# A nanobody interface with an archaeal protein adenylyltransferase

The target is an archaeal protein adenylyltransferase, or possibly one domain of it: MNKRKIAEKFSKSLDYPGIERVILFGSVARREDKEDSDIDLLIISANKIEAKNEVMRKVTDVLLETGIYVSAKVISPDEFERLQNTHFISQVKKEGVPIG

The starting nanobody, numbered sequentially along its chain, is: QVQLQESGGGLVQAGGSLRLSCTASGRGFSIYDVGWFRQAPGKDREFVAAIDWAGRIMDNAGSVKGRFTISRDNAKNTVYLQMNSLKPEDTAVYYCAASKKVGAIYLRTNLYWGQGTQVTVSS

Predicted starting complex, target first:
């Protein structure tokens, strides 16, 4: 099962229009994932609560259907701009693949 | 919601240089991909160069490779197009465009466009 395709399907399934970008990072983005690797996503939305609710529903669906955990972090555009120079955001910028 | 304004165009002699700026108003510019396009009289608008939200250069048109460099400064909400070794064939109105949708720059869909800046290269 291709985790990149699962991540893309996950991103398309998010119905909340307040989600502004979905970025795949981590071992799946680097093409270094193993069978037990999580799918790591950064999700950008100004409305974090609504976005987290939609994301958690879909994370549960993927886990039940595939056994694969989607590790999703939701941040706002303001947080993304403020945290640009942190190690975490710098790594996401270096390796991240926008999928939604 | 993002609004774009190009600047830096003008008249320049062949072999010269210009730097175009695309400055954004509104919040969240750092999550946008940005492209430069140009339209010469009587021709279709064509892609020139693009830079993504992470600051990675997405592509350059073959006709400008080695001569034009795209860059961005998120602190100033600005994307630049440095144009060197200009030729009369580079004469066009230059437009910047932005999107946060995957593939939008290449597909030319869901773009926020600037008003354009004229570049004229004389021989």

All structures and binding outcomes here are computational estimates, and none has been tested by experiment.

## CDR1 and CDR3

The first step is F29Q/K100Y. In the binder, F29 of CDR1 grazes target E81, while K100 of CDR3 forms a salt bridge with target E20, rests against target R21 and hydrogen-bonds to it through the backbone. The variant is predicted to bind far more weakly than the starting design, which remains the incumbent. No reliable pose emerges, so neither mutation can be singled out.

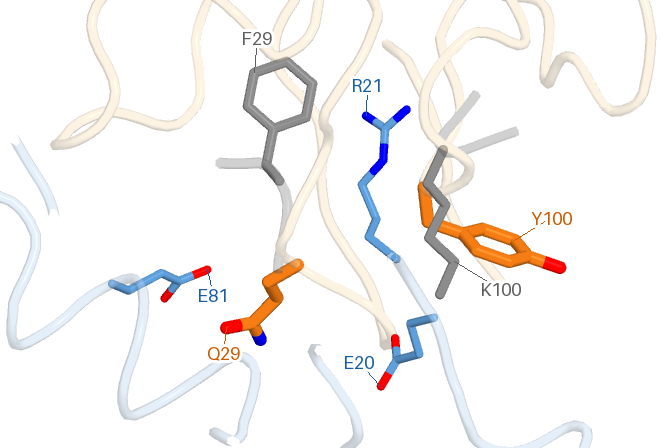
F29Q/K100Y laid onto the earlier pose, with old side chains in gray, new ones in orange, and target E20, R21 and E81 in blue. Only one of the repeated predictions is pictured each time, with dashes for its possible hydrogen bonds; the text follows the consensus of the predictions, so the two can differ.

K100L alone replaces the same lysine, the partner of target E20 and R21. The mutation is computed to be favorable and enters the incumbent. L100 keeps the backbone hydrogen bond to R21 but gives up the salt bridge. Meanwhile, binder R27 switches its salt bridge from target D78 to E20, and binder I31 gains contact with target P77. A charge at position 100 thus appears dispensable, and the benefit may come partly from these adjustments in CDR1.

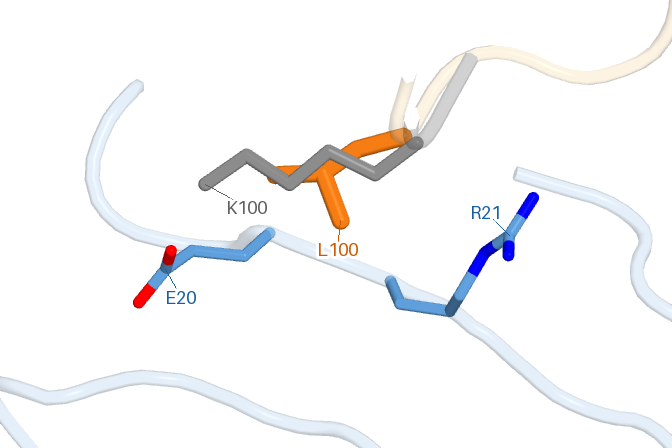
K100L beside target E20 and R21.

S99R/K101Y alters the flanking CDR3 residues, each in only marginal contact with target R21. In silico, the pair greatly underperforms the incumbent and is dropped. The binder cannot be placed with confidence; the bulkier side chains may disturb the loop around L100.

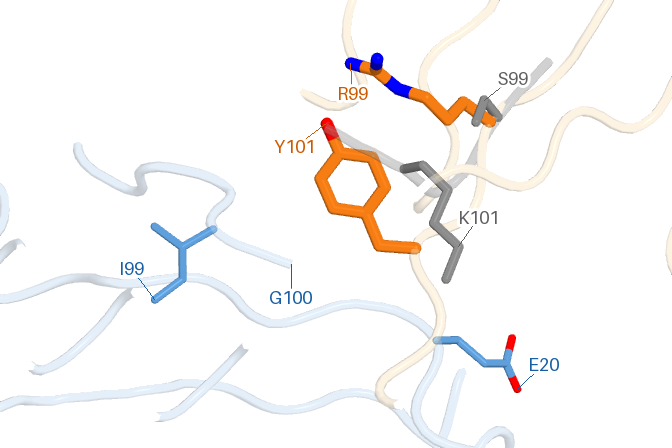
S99R/K101Y with target E20, I99 and G100.

Binder V102 lies against P98 and G100 in the target's terminal strand, and the next step is V102Y. This is computed to be strongly unfavorable, so valine stays. No dependable pose is found, possibly because the site cannot accommodate a large aromatic ring.

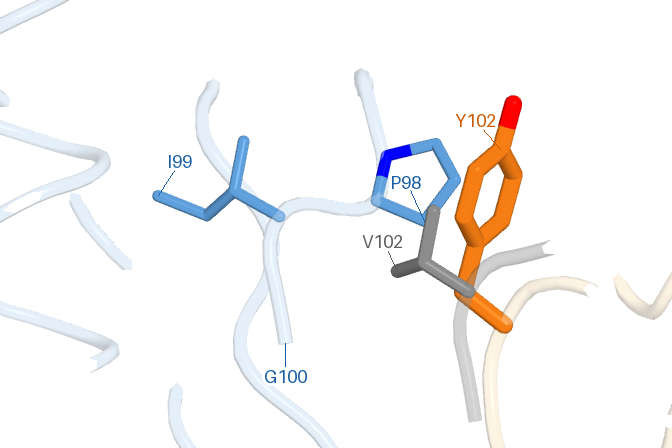
V102Y near target P98, I99 and G100.

V102P puts proline at the same contact with target P98 and G100. The variant is predicted to bind more tightly and becomes the incumbent. P102 touches both residues and also target I99. Together with the tyrosine result, this suggests that the strand suits a compact nonpolar partner, and proline may also steady CDR3 by restricting its backbone.

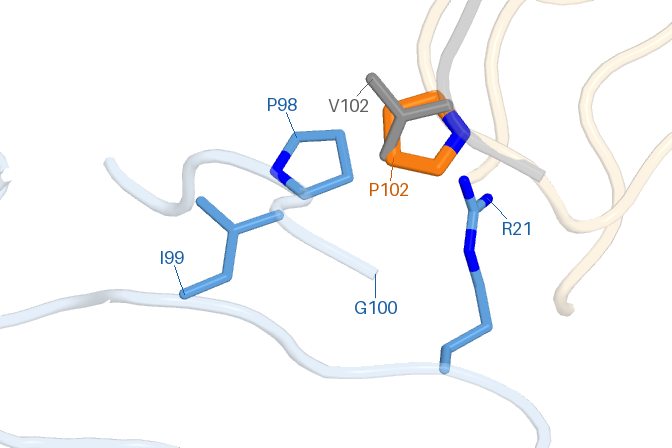
V102P with target R21, P98, I99 and G100.

## CDR2, CDR1 and the target surface around F80

W53Q/R56K changes CDR2. Binder W53 lies among target R21, I23, F80, V92, K93 and P98, and binder R56 hydrogen-bonds to the target backbone at K93, K94 and G96. Predicted binding is much weaker, and the incumbent stands. Although no convincing pose is available, glutamine plausibly covers this largely nonpolar patch poorly, and lysine offers less scope for hydrogen bonding than arginine. Either could account for the loss.

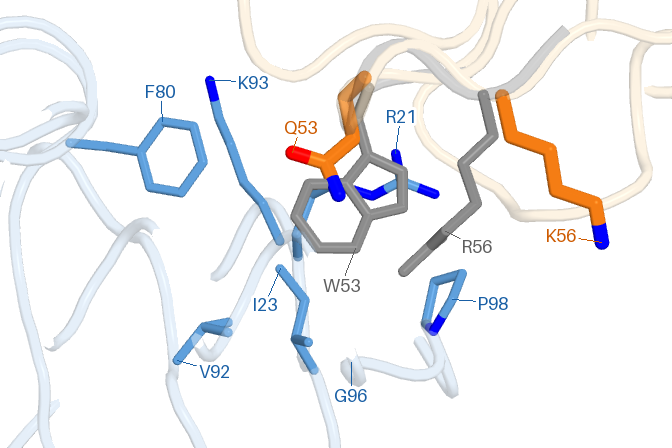
W53Q/R56K laid onto the earlier pose, among target R21, I23, F80, V92, K93, G96 and P98.

In S30N/Y106R, the CDR1 serine being replaced touches target E81, whereas the CDR3 tyrosine has no persistent target contact. The variant outperforms the incumbent in silico, and both mutations are carried forward. N30 hydrogen-bonds to the backbone of target P77, binder I31 gains packing against target R21, and binder R27 loses its salt bridge to target E20. The new hydrogen bond is a plausible cause, but an indirect contribution from R106 cannot be excluded.

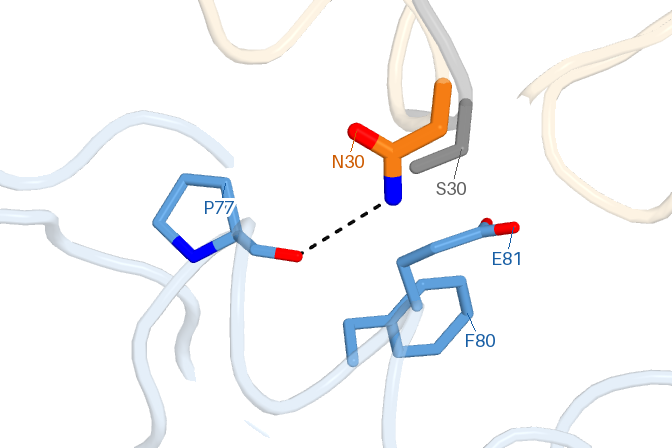
S30N beside target P77, F80 and E81.

Next comes G28A/D33S in CDR1, where G28 brushes target P77 and D33 forms a salt bridge with target R21. The combination is computed to be highly unfavorable and is set aside. It yields no trustworthy pose. Serine cannot supply the charge that pairs with R21, although alanine might also restrict a loop shape that glycine permits.

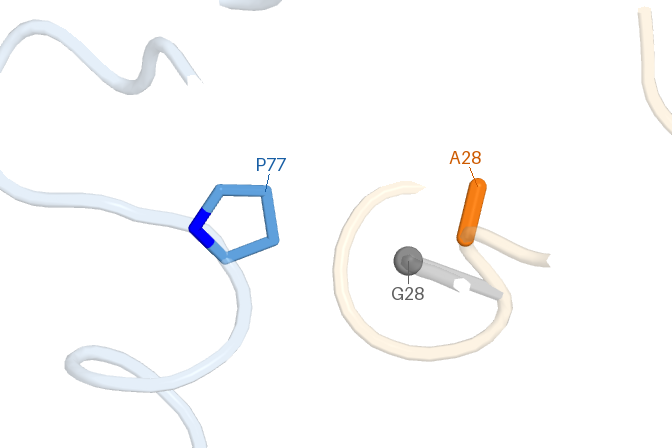
G28A laid onto the earlier pose, near target P77.

I31E/W53L replaces two hydrophobic binder residues. I31 contacts target E20, R21, I44, P77 and F80 and makes a backbone hydrogen bond to R21, while W53 covers target R21, I23, F80, V92, K93, G96 and P98. The variant is predicted to bind far more weakly, leaving the incumbent in place. Its binding mode is unresolved. Burying a carboxylate near I44 and F80 is probably costly, and leucine may be a poor substitute for a flat ring.

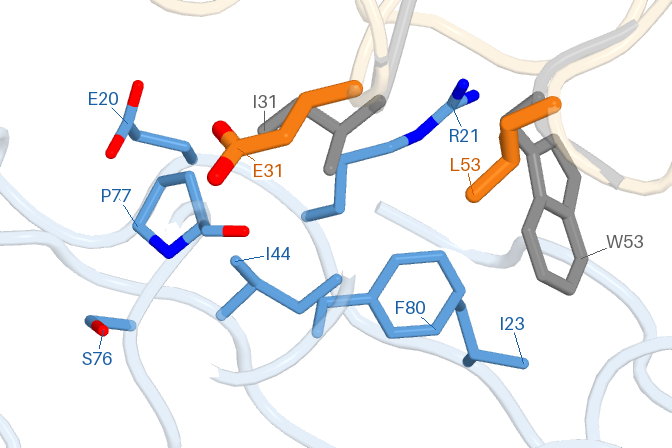
I31E/W53L laid onto the earlier pose, with target E20, R21, I23, I44, S76, P77 and F80.

W53F/R108G exchanges the same tryptophan, on the patch around target I23 and F80, along with a CDR3 arginine that makes no lasting target contact. This step is computed to be favorable, and both mutations join the incumbent. F53 has a narrower footprint, confined to target I23, F80 and P98. An aromatic ring on this hydrophobic core may therefore be sufficient, though the gain cannot be divided between F53 and G108.

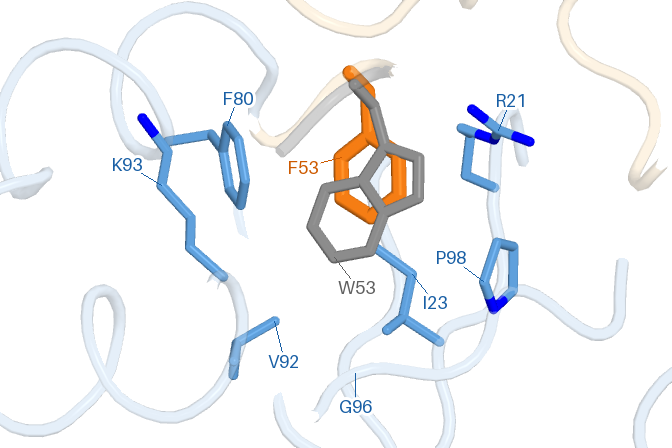
W53F among target R21, I23, F80, V92, K93, G96 and P98.

## The surroundings of target R21 and P77

D33S/L100D alters two binder partners of target R21: D33 forms the salt bridge, and L100 provides packing and a backbone hydrogen bond. The variant underperforms by a wide margin in silico and is discarded. No pose is well supported. An aspartate at position 100 apparently cannot make up for the one removed at 33, and it may also be repelled by target E20.

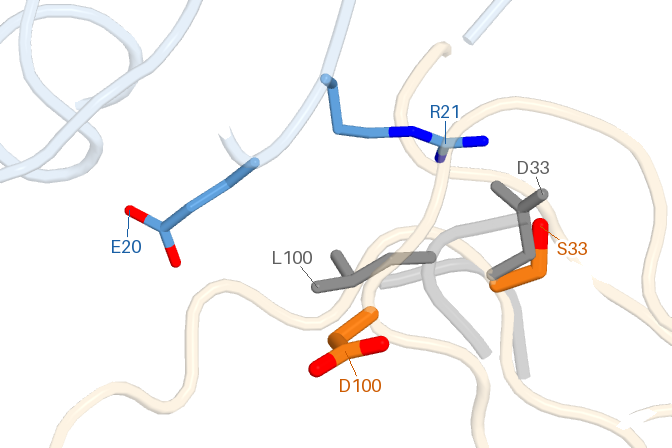
D33S/L100D laid onto the earlier pose, beside target E20 and R21.

L100R places a positive charge where leucine rests against target R21. Much weaker binding is predicted, so leucine is retained. Yet R100 keeps the backbone hydrogen bond, touches target E20 and R21 and forms a salt bridge with E20, while binder F53 gains contact with R21. These contacts do not explain the loss. One possibility is that desolvating a positive charge beside R21 costs more than the salt bridge returns.

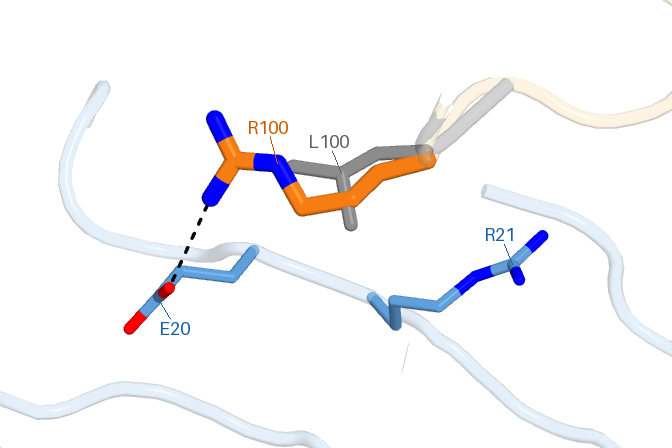
L100R with target E20 and R21.

In A54P/L100Y, the CDR2 alanine being replaced lies against target K93, and the leucine against target R21. The pair is computed to be very unfavorable and is not kept. As with the earlier variant carrying Y100, the complex has no reliable pose. Tyrosine may be too bulky here, but it is not tested alone, and proline could equally distort CDR2.

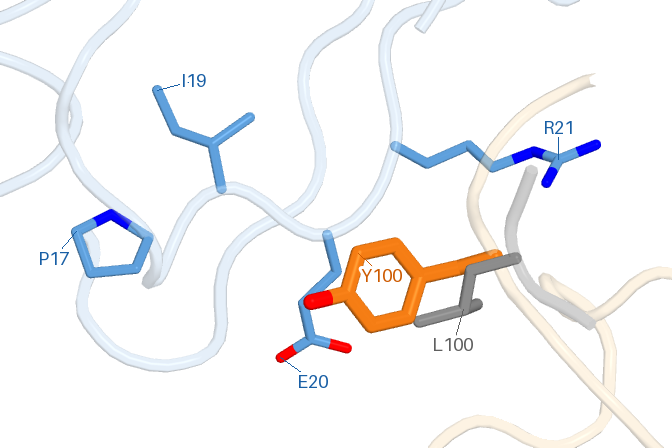
L100Y near target P17, I19, E20 and R21.

N30W replaces the binder asparagine that hydrogen-bonds to the backbone of target P77. In silico it falls far short of the incumbent, which keeps N30. W30 lies against target F80 and E81, and the hydrogen bond is gone. A small polar group seems to serve this site better than added nonpolar surface.

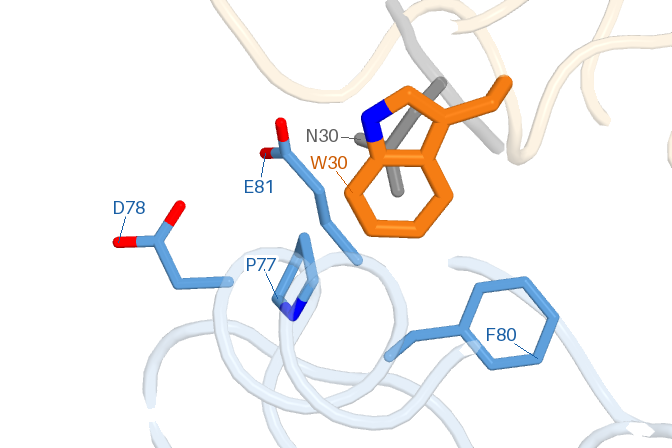
N30W beside target P77, D78, F80 and E81.

L100I swaps the leucine at target R21 for its isomer. The variant is predicted to bind much more weakly and is rejected. I100 preserves both the packing and the backbone hydrogen bond, so the contacts offer no explanation. Branching closer to the backbone may fit the loop less well.

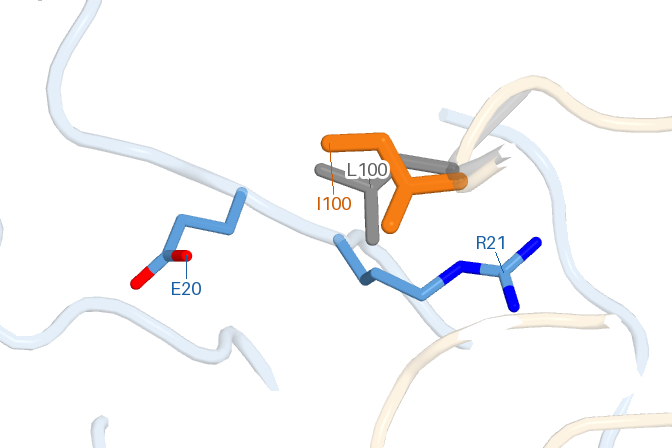
L100I with target E20 and R21.

R27H/L100K changes a CDR1 arginine that now only skims target A46 and restores lysine in place of the leucine at target R21. The combination is computed to be unfavorable, and the incumbent is unchanged. H27 makes glancing contact with target E20, A46 and P77. K100 touches E20 and R21, keeps the backbone hydrogen bond and recovers the E20 salt bridge. The result agrees with the earlier preference for leucine over lysine, although H27 may contribute.

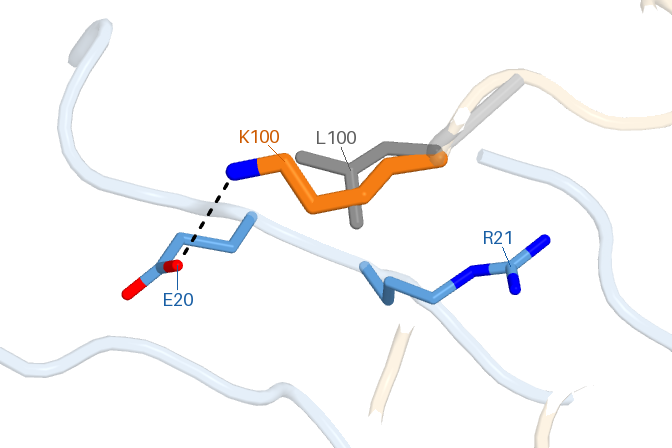
L100K beside target E20 and R21.

## The interface as a whole

The best design carries S30N/W53F/K100L/V102P/Y106R/R108G. It has a confidently modelled interface and is predicted to bind far more tightly than the starting nanobody.

Its sequence is: QVQLQESGGGLVQAGGSLRLSCTASGRGFNIYDVGWFRQAPGKDREFVAAIDFAGRIMDNAGSVKGRFTISRDNAKNTVYLQMNSLKPEDTAVYYCAASLKPGAIRLGTNLYWGQGTQVTVSS

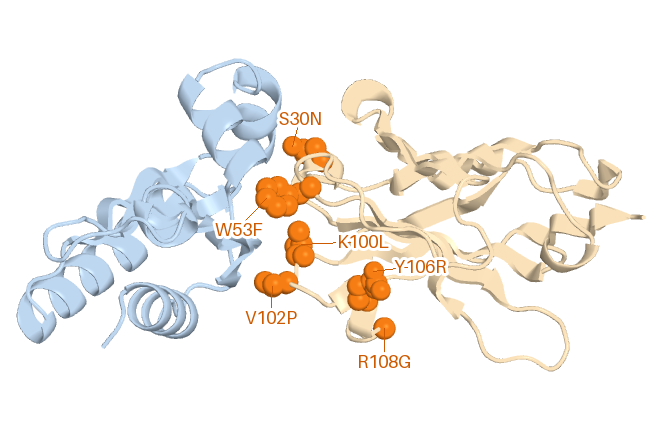
The final complex, with the target in pale blue, the binder in pale orange and side chains that differ from the start as orange spheres.

The predictions favor a binder that surrounds target R21, with a salt bridge from D33 and backbone hydrogen bonds from I31 and L100. They also favor hydrophobic side chains of moderate size: I31 against target I44, P77 and F80, an aromatic F53 against target I23, F80 and P98, and a compact P102 along target P98 to G100. Binder N30 and R56 add hydrogen bonds to the target backbone, and the small A54 rests on target K93. Single mutations support the choices at 30, 100 and 102, whereas the others rest on modelled contacts and paired mutations.

The predictions argue against large aromatics at binder positions 30 and 102 and, less directly, against a charge at 31, a nonaromatic residue at 53 or the loss of D33. At position 100 they favor leucine over every alternative tried, including its isomer and the basic residues that form a salt bridge with target E20.